Q: What is the target?

A: A DUF2155 domain-containing protein from Gymnodinialimonas ceratoperidinii, possibly just one domain of it. The site is a charged loop and its neighbouring strands.

Q: The target sequence is: MSLRALDKMLGQPMDIELSIGQTVVFGRIAIRAVECRFPTADPGGDAFALIEILDLDGRDLFTGWMIASSPALNALEHARYDVWALGCSA

The starting antibody Fv is: VH: EVQLVESGGGLVQPGGSLRLSCAASGFISSTLNIHWVRQAPGKGLEWVAGIVALVDLKYYADSVKGRFTISADTSKNTAYLQMNSLRAEDTAVYYCARFGYGPVPGFAYWGQGTLVTVSS VL: DIQMTQSPSSLSASVGDRVTITCRASQFVDSDELAWYQQKPGKAPKLLIYGASNLQSGVPSRFSGSGSGTDFTLTISSLQPEDFATYYCQQHDDKPFTFGQGTKVEIK

Here is the predicted structure of the unmutated complex.
């Protein structure tokens, strides 16, 4: 799973590669890759990423599917952080 | 439906030990993030400890630091509070609680509590 | 540590009364990190208000919250028989997470 994360206060995005089941800490949040799906008919097309995001106090900030072609759909709503699905690692 | 069920409370002498369990069920997410809140008889609520199991972060109130240890077994969806060197002031109902879903929830989920009595 | 002080510590009121409970923090608290709970004897606390002013699902609309910074308010617009309970504010902005001492609402 390929993700992009941004700390809006620092202004520099980071591209992150996660294996399914892995978690990364980015600033004050944790991002877990749960599942990544892509159309078998078009493996290089769109990607659907099931992601869990929580803060370091245990608040669930996001649990859901992000769509690589439509980053504004099902977006993380957070004052400091943005996270986007970029694609599945095929 | 998220459910939290505490167990392991009882009567113990000062200086003794007790282990509380918080079994979680009905979670939508696989993350286990549990906080313990206690209430002494006739008193208010006191946050005691918290665990964010996914990243192995553990937090303690100063009143219990060094005596209590929080842990989790994610394969059983269960958090534990190991209480050592118990004192009379630790007598309380112990609740496990969890933040609700969304960016700024409070503790939306609570167990029914388990009573710990520390008495000679 | 952030200390949360509620006022009053107790009150007596009649069904239909408007009830106001205040909570004052010893330092600024982000409104997103302020919650209110209801607790009845022998029961676990129940979340009423999160983020200072947002009504938790399943909570009657007669409950409302307001405030920011150091001063927060819980209001019950028309007290009902089932509202006789103890109410707590809580901040979860900074650890340790702290609760107010509670406000007991009793029937007159």
């Amino acid at each position: 799973m390929s993700l992009r994360a941004l700390d809006k206060m620092l202004g520099q995005p980071m591209d992150i590669e996660l294996s399914i089941g892995q978690t990364v800490v980015f600033g004050r949040i944790a991002i877990r890759a749960v599942e990544c799906r892509f159309p078998t008919a078009d493996p290089g097309g769109d990607a659907f990423a099931l992601i869990e995001i929580l803060d370091l106090d245990g608040r669930d900030l996001f649990t859901g599917w992000m769509i690589a072609s439509s980053p504004a759909l099902n977006a993380l709503e957070h004052a400091r952080y943005d996270v986007w699905a970029l694609g599945c690692s095929a | 439906e998220v459910q939290l069920v505490e167990s392991g409370g009882g009567l113990v002498q000062p200086g003794g030990s007790l282990r509380l369990s918080c079994a979680a069920s009905g979670f939508i997410s696989s993350t286990l993030n549990i906080h313990w809140v206690r209430q002494a008889p006739g008193k208010g609520l006191e946050w005691v400890a918290g665990i964010v199991a996914l990243v192995d972060l553990k937090y303690y109130a100063d009143s219990v630091k060094g005596r209590f240890t929080i842990s989790a077994d994610t394969s059983k969806n269960t958090a534990y509070l190991q209480m050592n060197s118990l004192r009379a002031e630790d007598t309380a109902v112990y609740y496990c609680a969890r933040f609700g879903y969304g960016p700024v929830p409070g503790f939306a989920y609570w167990g029914q509590g388990t009573l710990v009595t520390v008495s000679s | 540590d952030i200390q949360m002080t509620q006022s009053p510590s107790s009150l007596s009121a009649s069904v239909g009364d408007r009830v106001t409970i205040t909570c004052r923090a010893s330092q600024f608290v982000d409104s997103d990190e302020l919650a209110w709970y209801q607790q009845k004897p022998g029961k676990a606390p129940k979340l009423l208000i999160y983020g200072a002013s947002n009504l938790q699902s399943g909570v009657p609309s007669r409950f409302s919250g307001s405030g920011s910074g150091t001063d927060f308010t819980l209001t019950i617009s028309s007290l009902q028989p089932e509202d006789f309970a103890t109410y707590y504010c809580q901040q979860h902005d900074d650890k340790p997470f702290t609760f107010g001492q509670g406000t007991k609402v009793e029937i007159k």

How do I read the results?

A: Every structure and binding verdict here is computed, not measured. Antibody residues are marked heavy or light and numbered sequentially along each chain; unmarked residues are the target's. The loop runs L56, D57, G58, R59, D60, with R32, E52 and L54 on the strands. Each mutant is compared with the parent, the best design so far.

Q: In CDR-H1, heavy S29 grazes the target and heavy S30 hydrogen-bonds to R32 and E52. Is heavy S29N + S30T tolerated without loss of affinity?

A: Yes, predicted affinity is about unchanged, so the parent stays. Threonine keeps the hydroxyl and its bonds. Asparagine adds bonds to D60 and T63, while heavy Y59 loses its packing against L56.

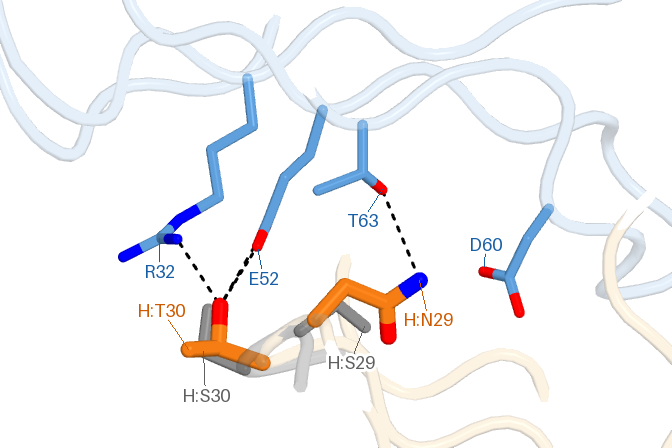
Heavy S29N + S30T near R32, E52, D60 and T63, with old side chains gray, new ones orange and target residues blue. Throughout, dashed lines are the polar contacts of just the one model drawn; the discussion ignores those that don't recur across predictions.

Q: Heavy G102 bonds to D60 backbone to backbone, and light F97 rests against D57. How should heavy G102Q + light F97Q rank?

A: Below the parent in predicted binding. No reliable pose emerges; losing glycine's flexibility or the aromatic ring could be responsible.

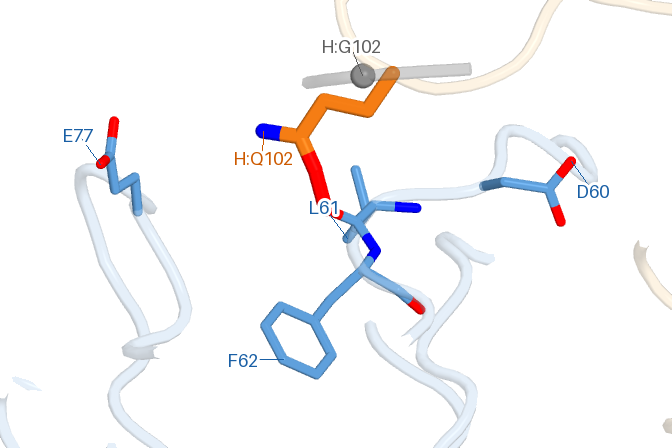
Heavy G102Q with D60, L61, F62 and E77.

Q: Heavy Y59 packs against L56 and bonds to its backbone; heavy P103 skims L61 and E77. Does heavy Y59L + P103D weaken or strengthen association?

A: It weakens it greatly in the prediction, leaving the pose uncertain. Leucine cannot make tyrosine's hydrogen bond, and aspartate may be repelled by E77.

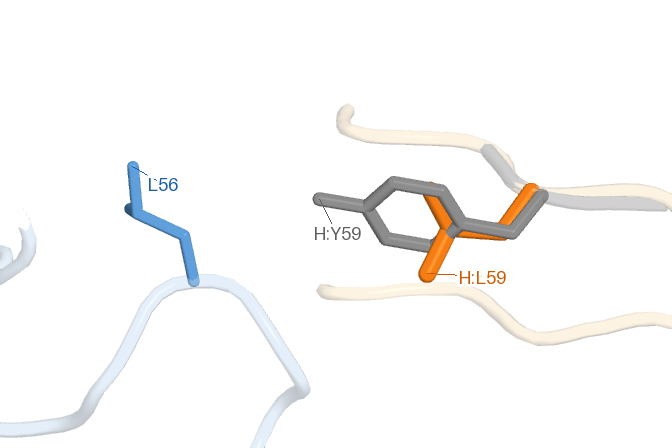
Heavy Y59L beside L56.

Q: Heavy H35 bonds to the D57 backbone, and heavy Y101 lies against D60. Would heavy H35R + Y101N be worth keeping?

A: No, predicted binding declines sharply. Without a dependable pose, I can only suggest that arginine is too long or asparagine covers too little.

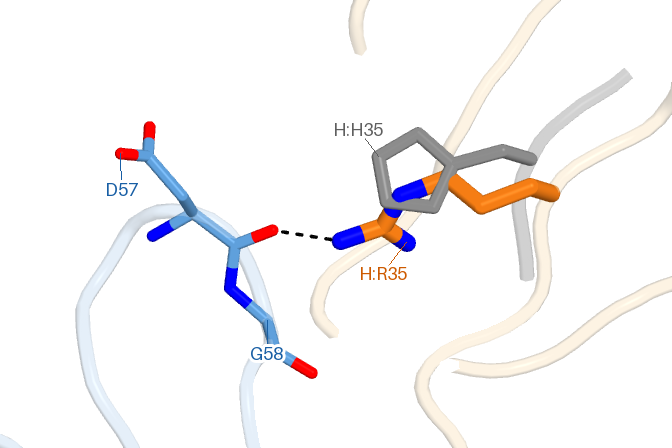
Heavy H35R with D57 and G58.

Q: Heavy L57, heavy F99 and light F97 pack against L56, R59 and D57 respectively. Does heavy L57G + heavy F99L + light F97E make a weaker binder?

A: Yes, far weaker as modelled, with no settled placement. The mutations strip hydrophobic surface from around the loop and may put an acid beside D57.

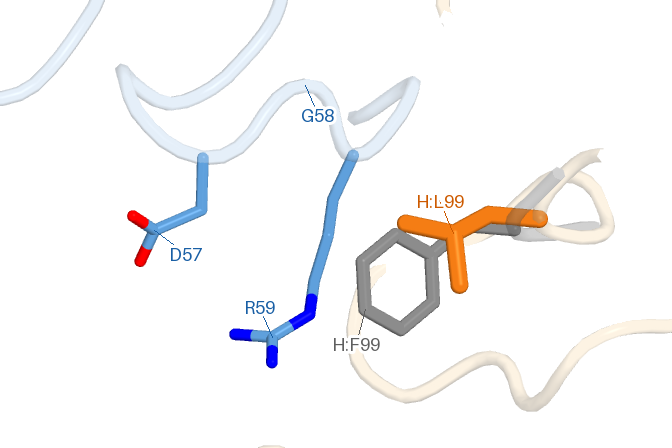
Heavy F99L with D57, G58 and R59.

Q: Back to heavy S30, bonded to R32 and E52, and light F97, against D57. Does heavy S30N + light F97S improve binding?

A: No, it is predicted to bind worse, and the pose is unclear. Asparagine may not reproduce the hydroxyl's geometry, and serine cannot fill the ring's space.

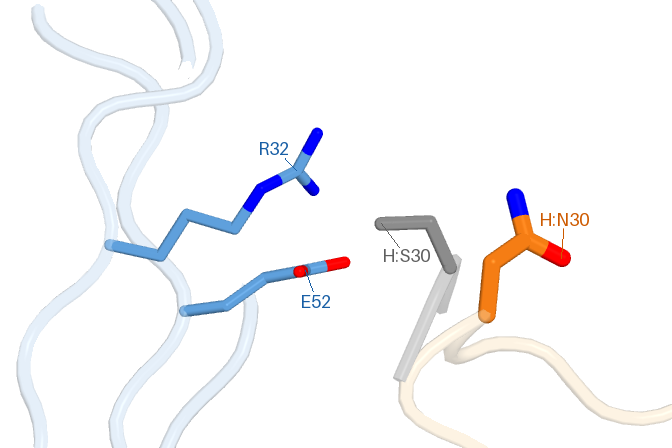
Heavy S30N with R32 and E52.

Q: Is heavy S30Y + F99A + Y101E tolerated? Those positions touch R32 and E52, R59, and D60, in that order.

A: No, predicted affinity falls steeply, and no trustworthy pose results. Crowding at heavy 30, a cavity at heavy 99 and repulsion from D60 are all plausible.

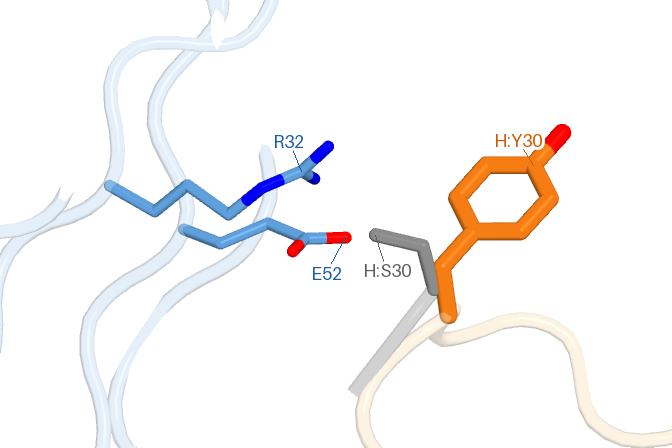
Heavy S30Y with R32 and E52.

Q: Heavy T31 touches L54 and bonds to D60, while heavy Y59 holds L56. Where does heavy T31R + Y59L rank?

A: Below the parent, by prediction, with its placement unresolved. Arginine might suit nearby acids in charge but not in size, and the tyrosine hydroxyl is gone again.

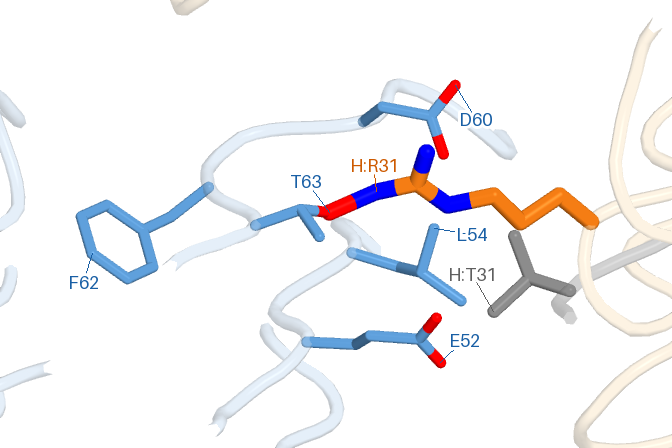
Heavy T31R with E52, L54, D60, F62 and T63.

Q: Heavy V104 in CDR-H3 has no lasting target contact; light H92 in CDR-L3 packs against R59 and bonds to it. Does heavy V104N + light H92N weaken or strengthen association?

A: It strengthens predicted association and becomes the parent. Light N92 keeps the bonds to R59 without the packing, and heavy N104 stays clear of the target. Heavy F99 gains contact with D57, while heavy G102 loses its D60 bond. The loop may seat better, but neither mutation can be credited alone.

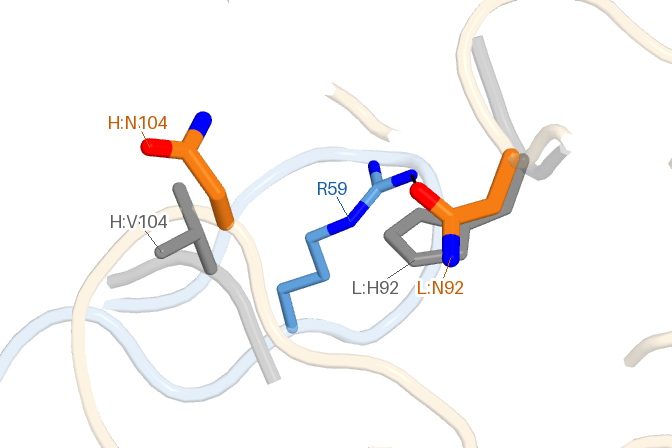
Light H92N + heavy V104N, shown with R59.

Q: Heavy S29 brushes E52, D60 and T63, and heavy Y101 leans on D60. Would heavy S29T + Y101F be worth keeping?

A: Not especially; predicted binding barely changes, and the parent stands. Threonine packs against T63, phenylalanine still covers D60, and heavy F99 loses its D57 contact. In this parent, the ring at heavy 101 seems to matter more than its hydroxyl.

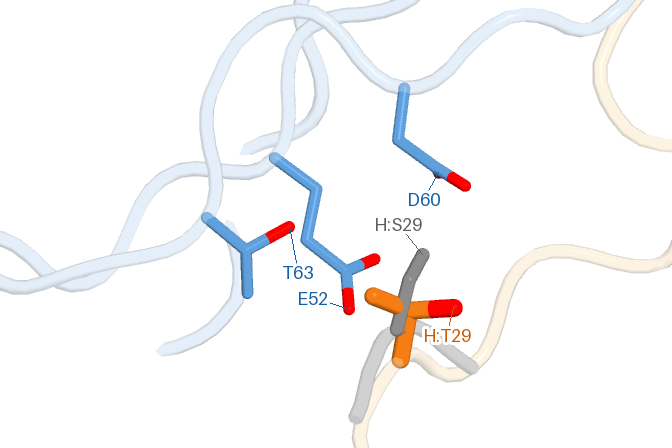
Heavy S29T with E52, D60 and T63.

Q: Heavy S30 bonds to R32 and E52, heavy N33 to the G58 backbone, and heavy F99 now spans D57 and R59. Does heavy S30L + N33T + F99V make a weaker binder?

A: Yes, much weaker in the prediction, with no credible pose. Leucine has no hydroxyl, threonine may not reach G58, and valine offers far less surface.

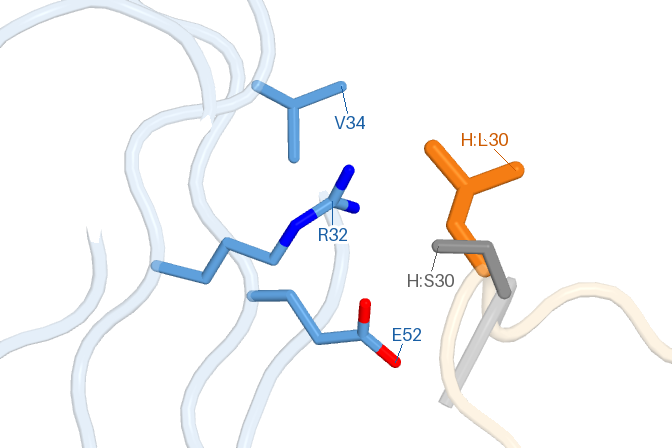
Heavy S30L with R32, V34 and E52.

Q: Heavy S30 and F99 hold those same partners, while heavy G102 now only grazes D60. Does heavy S30L + F99T + G102H improve binding?

A: No, predicted binding is far worse. Histidine bonds to D60 and L61, and heavy S29 picks up E52, but leucine and threonine hardly reach the target. Heavy H35 loses its D57 bond, heavy Y59 its L56 packing and heavy R98 its salt bridge to D60. These losses probably outweigh the gains.

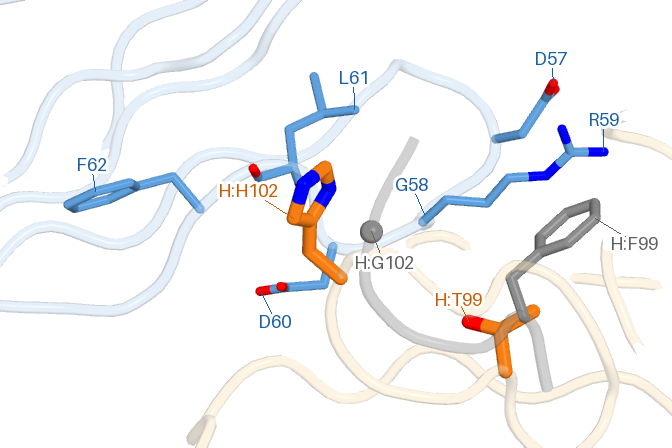
Heavy G102H + F99T with D57, G58, R59, D60, L61 and F62.

Q: Heavy Y59 bonds to the L56 backbone, and light F97 sits against D57. Is heavy Y59F + light F97M tolerated?

A: No, much of the predicted affinity is lost. Phenylalanine only skims L56, methionine makes no lasting contact, and light N92 loses its backbone bond to R59. Both changes look conservative, yet the hydroxyl and the ring they remove may help position the loop.

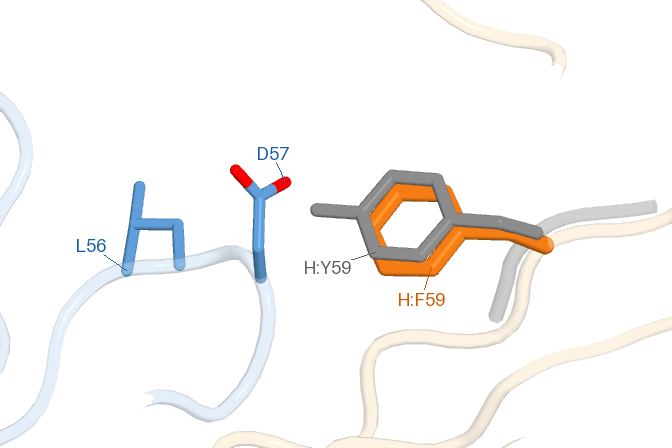
Heavy Y59F with L56 and D57.

Q: Heavy S29 lightly touches E52, D60 and T63, heavy T31 packs against L54, and light D93 grazes R59. How should heavy S29T + heavy T31S + light D93Y rank?

A: Above the parent in predicted binding, so all three carry forward. Heavy T29 and light Y93 make no persistent contact, and heavy S31 only brushes L54. The contacts do not explain the gain.

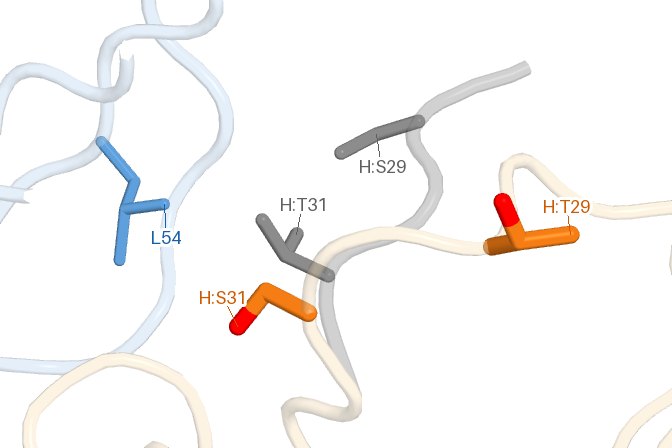
Heavy S29T + T31S near L54, with the old binder laid onto the new pose.

Q: Heavy L57 in CDR-H2 packs against L56, and heavy P105 in CDR-H3 against R59. Does heavy L57Y + P105S weaken or strengthen association?

A: It strengthens it in the prediction, giving a new parent. Tyrosine keeps the L56 contact, and serine's backbone bonds to R59. Heavy Y101 now packs against L61 and bonds to the L61 and F62 backbones. Removing proline may let CDR-H3 settle closer, though the tyrosine could also contribute.

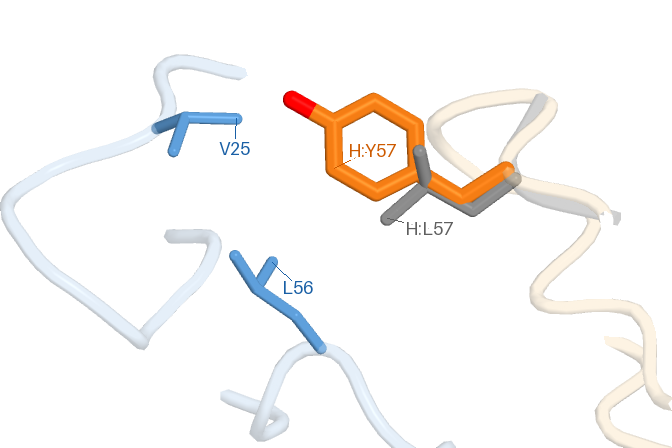
Heavy L57Y with V25 and L56.

Q: Heavy V52 sits against D57 and G58, and light N92 bonds to R59. Would heavy V52I + light N92K be worth keeping?

A: No, predicted binding declines. Isoleucine adds contact with L56 and the heavy P103 backbone bonds to R59, but lysine replaces the light N92 bonds with a positive charge beside that arginine. Repulsion is the likely cost.

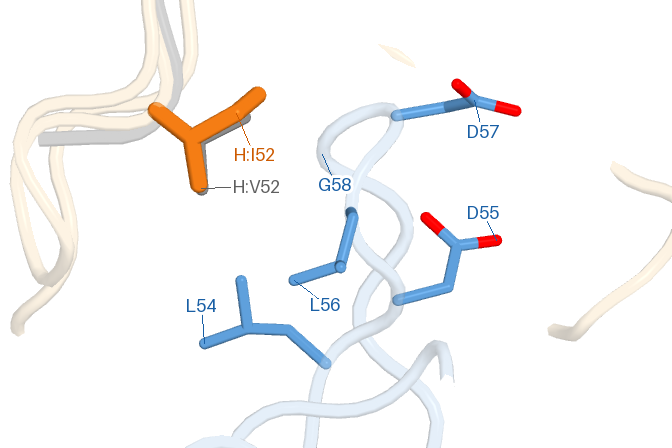
Heavy V52I with L54, D55, L56, D57 and G58.

Q: Which design is best overall?

A: The one carrying heavy S29T + T31S + L57Y + V104N + P105S and light H92N + D93Y. Its predicted binding is far better than the start's, with a confidently modelled interface.

Its sequence is: VH: EVQLVESGGGLVQPGGSLRLSCAASGFITSSLNIHWVRQAPGKGLEWVAGIVALVDYKYYADSVKGRFTISADTSKNTAYLQMNSLRAEDTAVYYCARFGYGPNSGFAYWGQGTLVTVSS VL: DIQMTQSPSSLSASVGDRVTITCRASQFVDSDELAWYQQKPGKAPKLLIYGASNLQSGVPSRFSGSGSGTDFTLTISSLQPEDFATYYCQQNYDKPFTFGQGTKVEIK

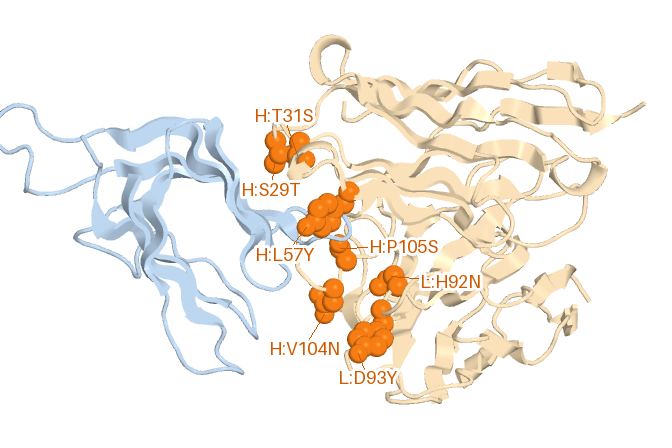
The final complex, with the target pale blue, the binder pale orange and side chains that differ from the start as orange spheres.

Q: What does this target want from a binder?

A: The predictions favor enclosing the loop from L56 to D60 with aromatic rings and polar partners. Heavy Y57 and Y59 cover L56, heavy F99 spans D57 and R59, and light F97 backs D57. Heavy Y101 lies along D60 to F62, bonding to the backbone from L61 to T63. Heavy H35, N33 and Y59 also bond to target backbone. Light K95 and heavy R98 pair with D57 and D60, while R59 takes neutral partners, light N92 and the heavy S105 backbone. On the strands, heavy L54 supplies hydrophobic packing, and R32 and E52 suit a small hydroxyl residue at heavy 30.

The predictions disfavor bulk at heavy 30, replacing the aromatics at heavy 99, heavy 101 or light 97 with non-aromatic residues, losing the heavy Y59 hydroxyl, and placing like charges together. Since these mutations always come in combinations, each individual preference remains an inference.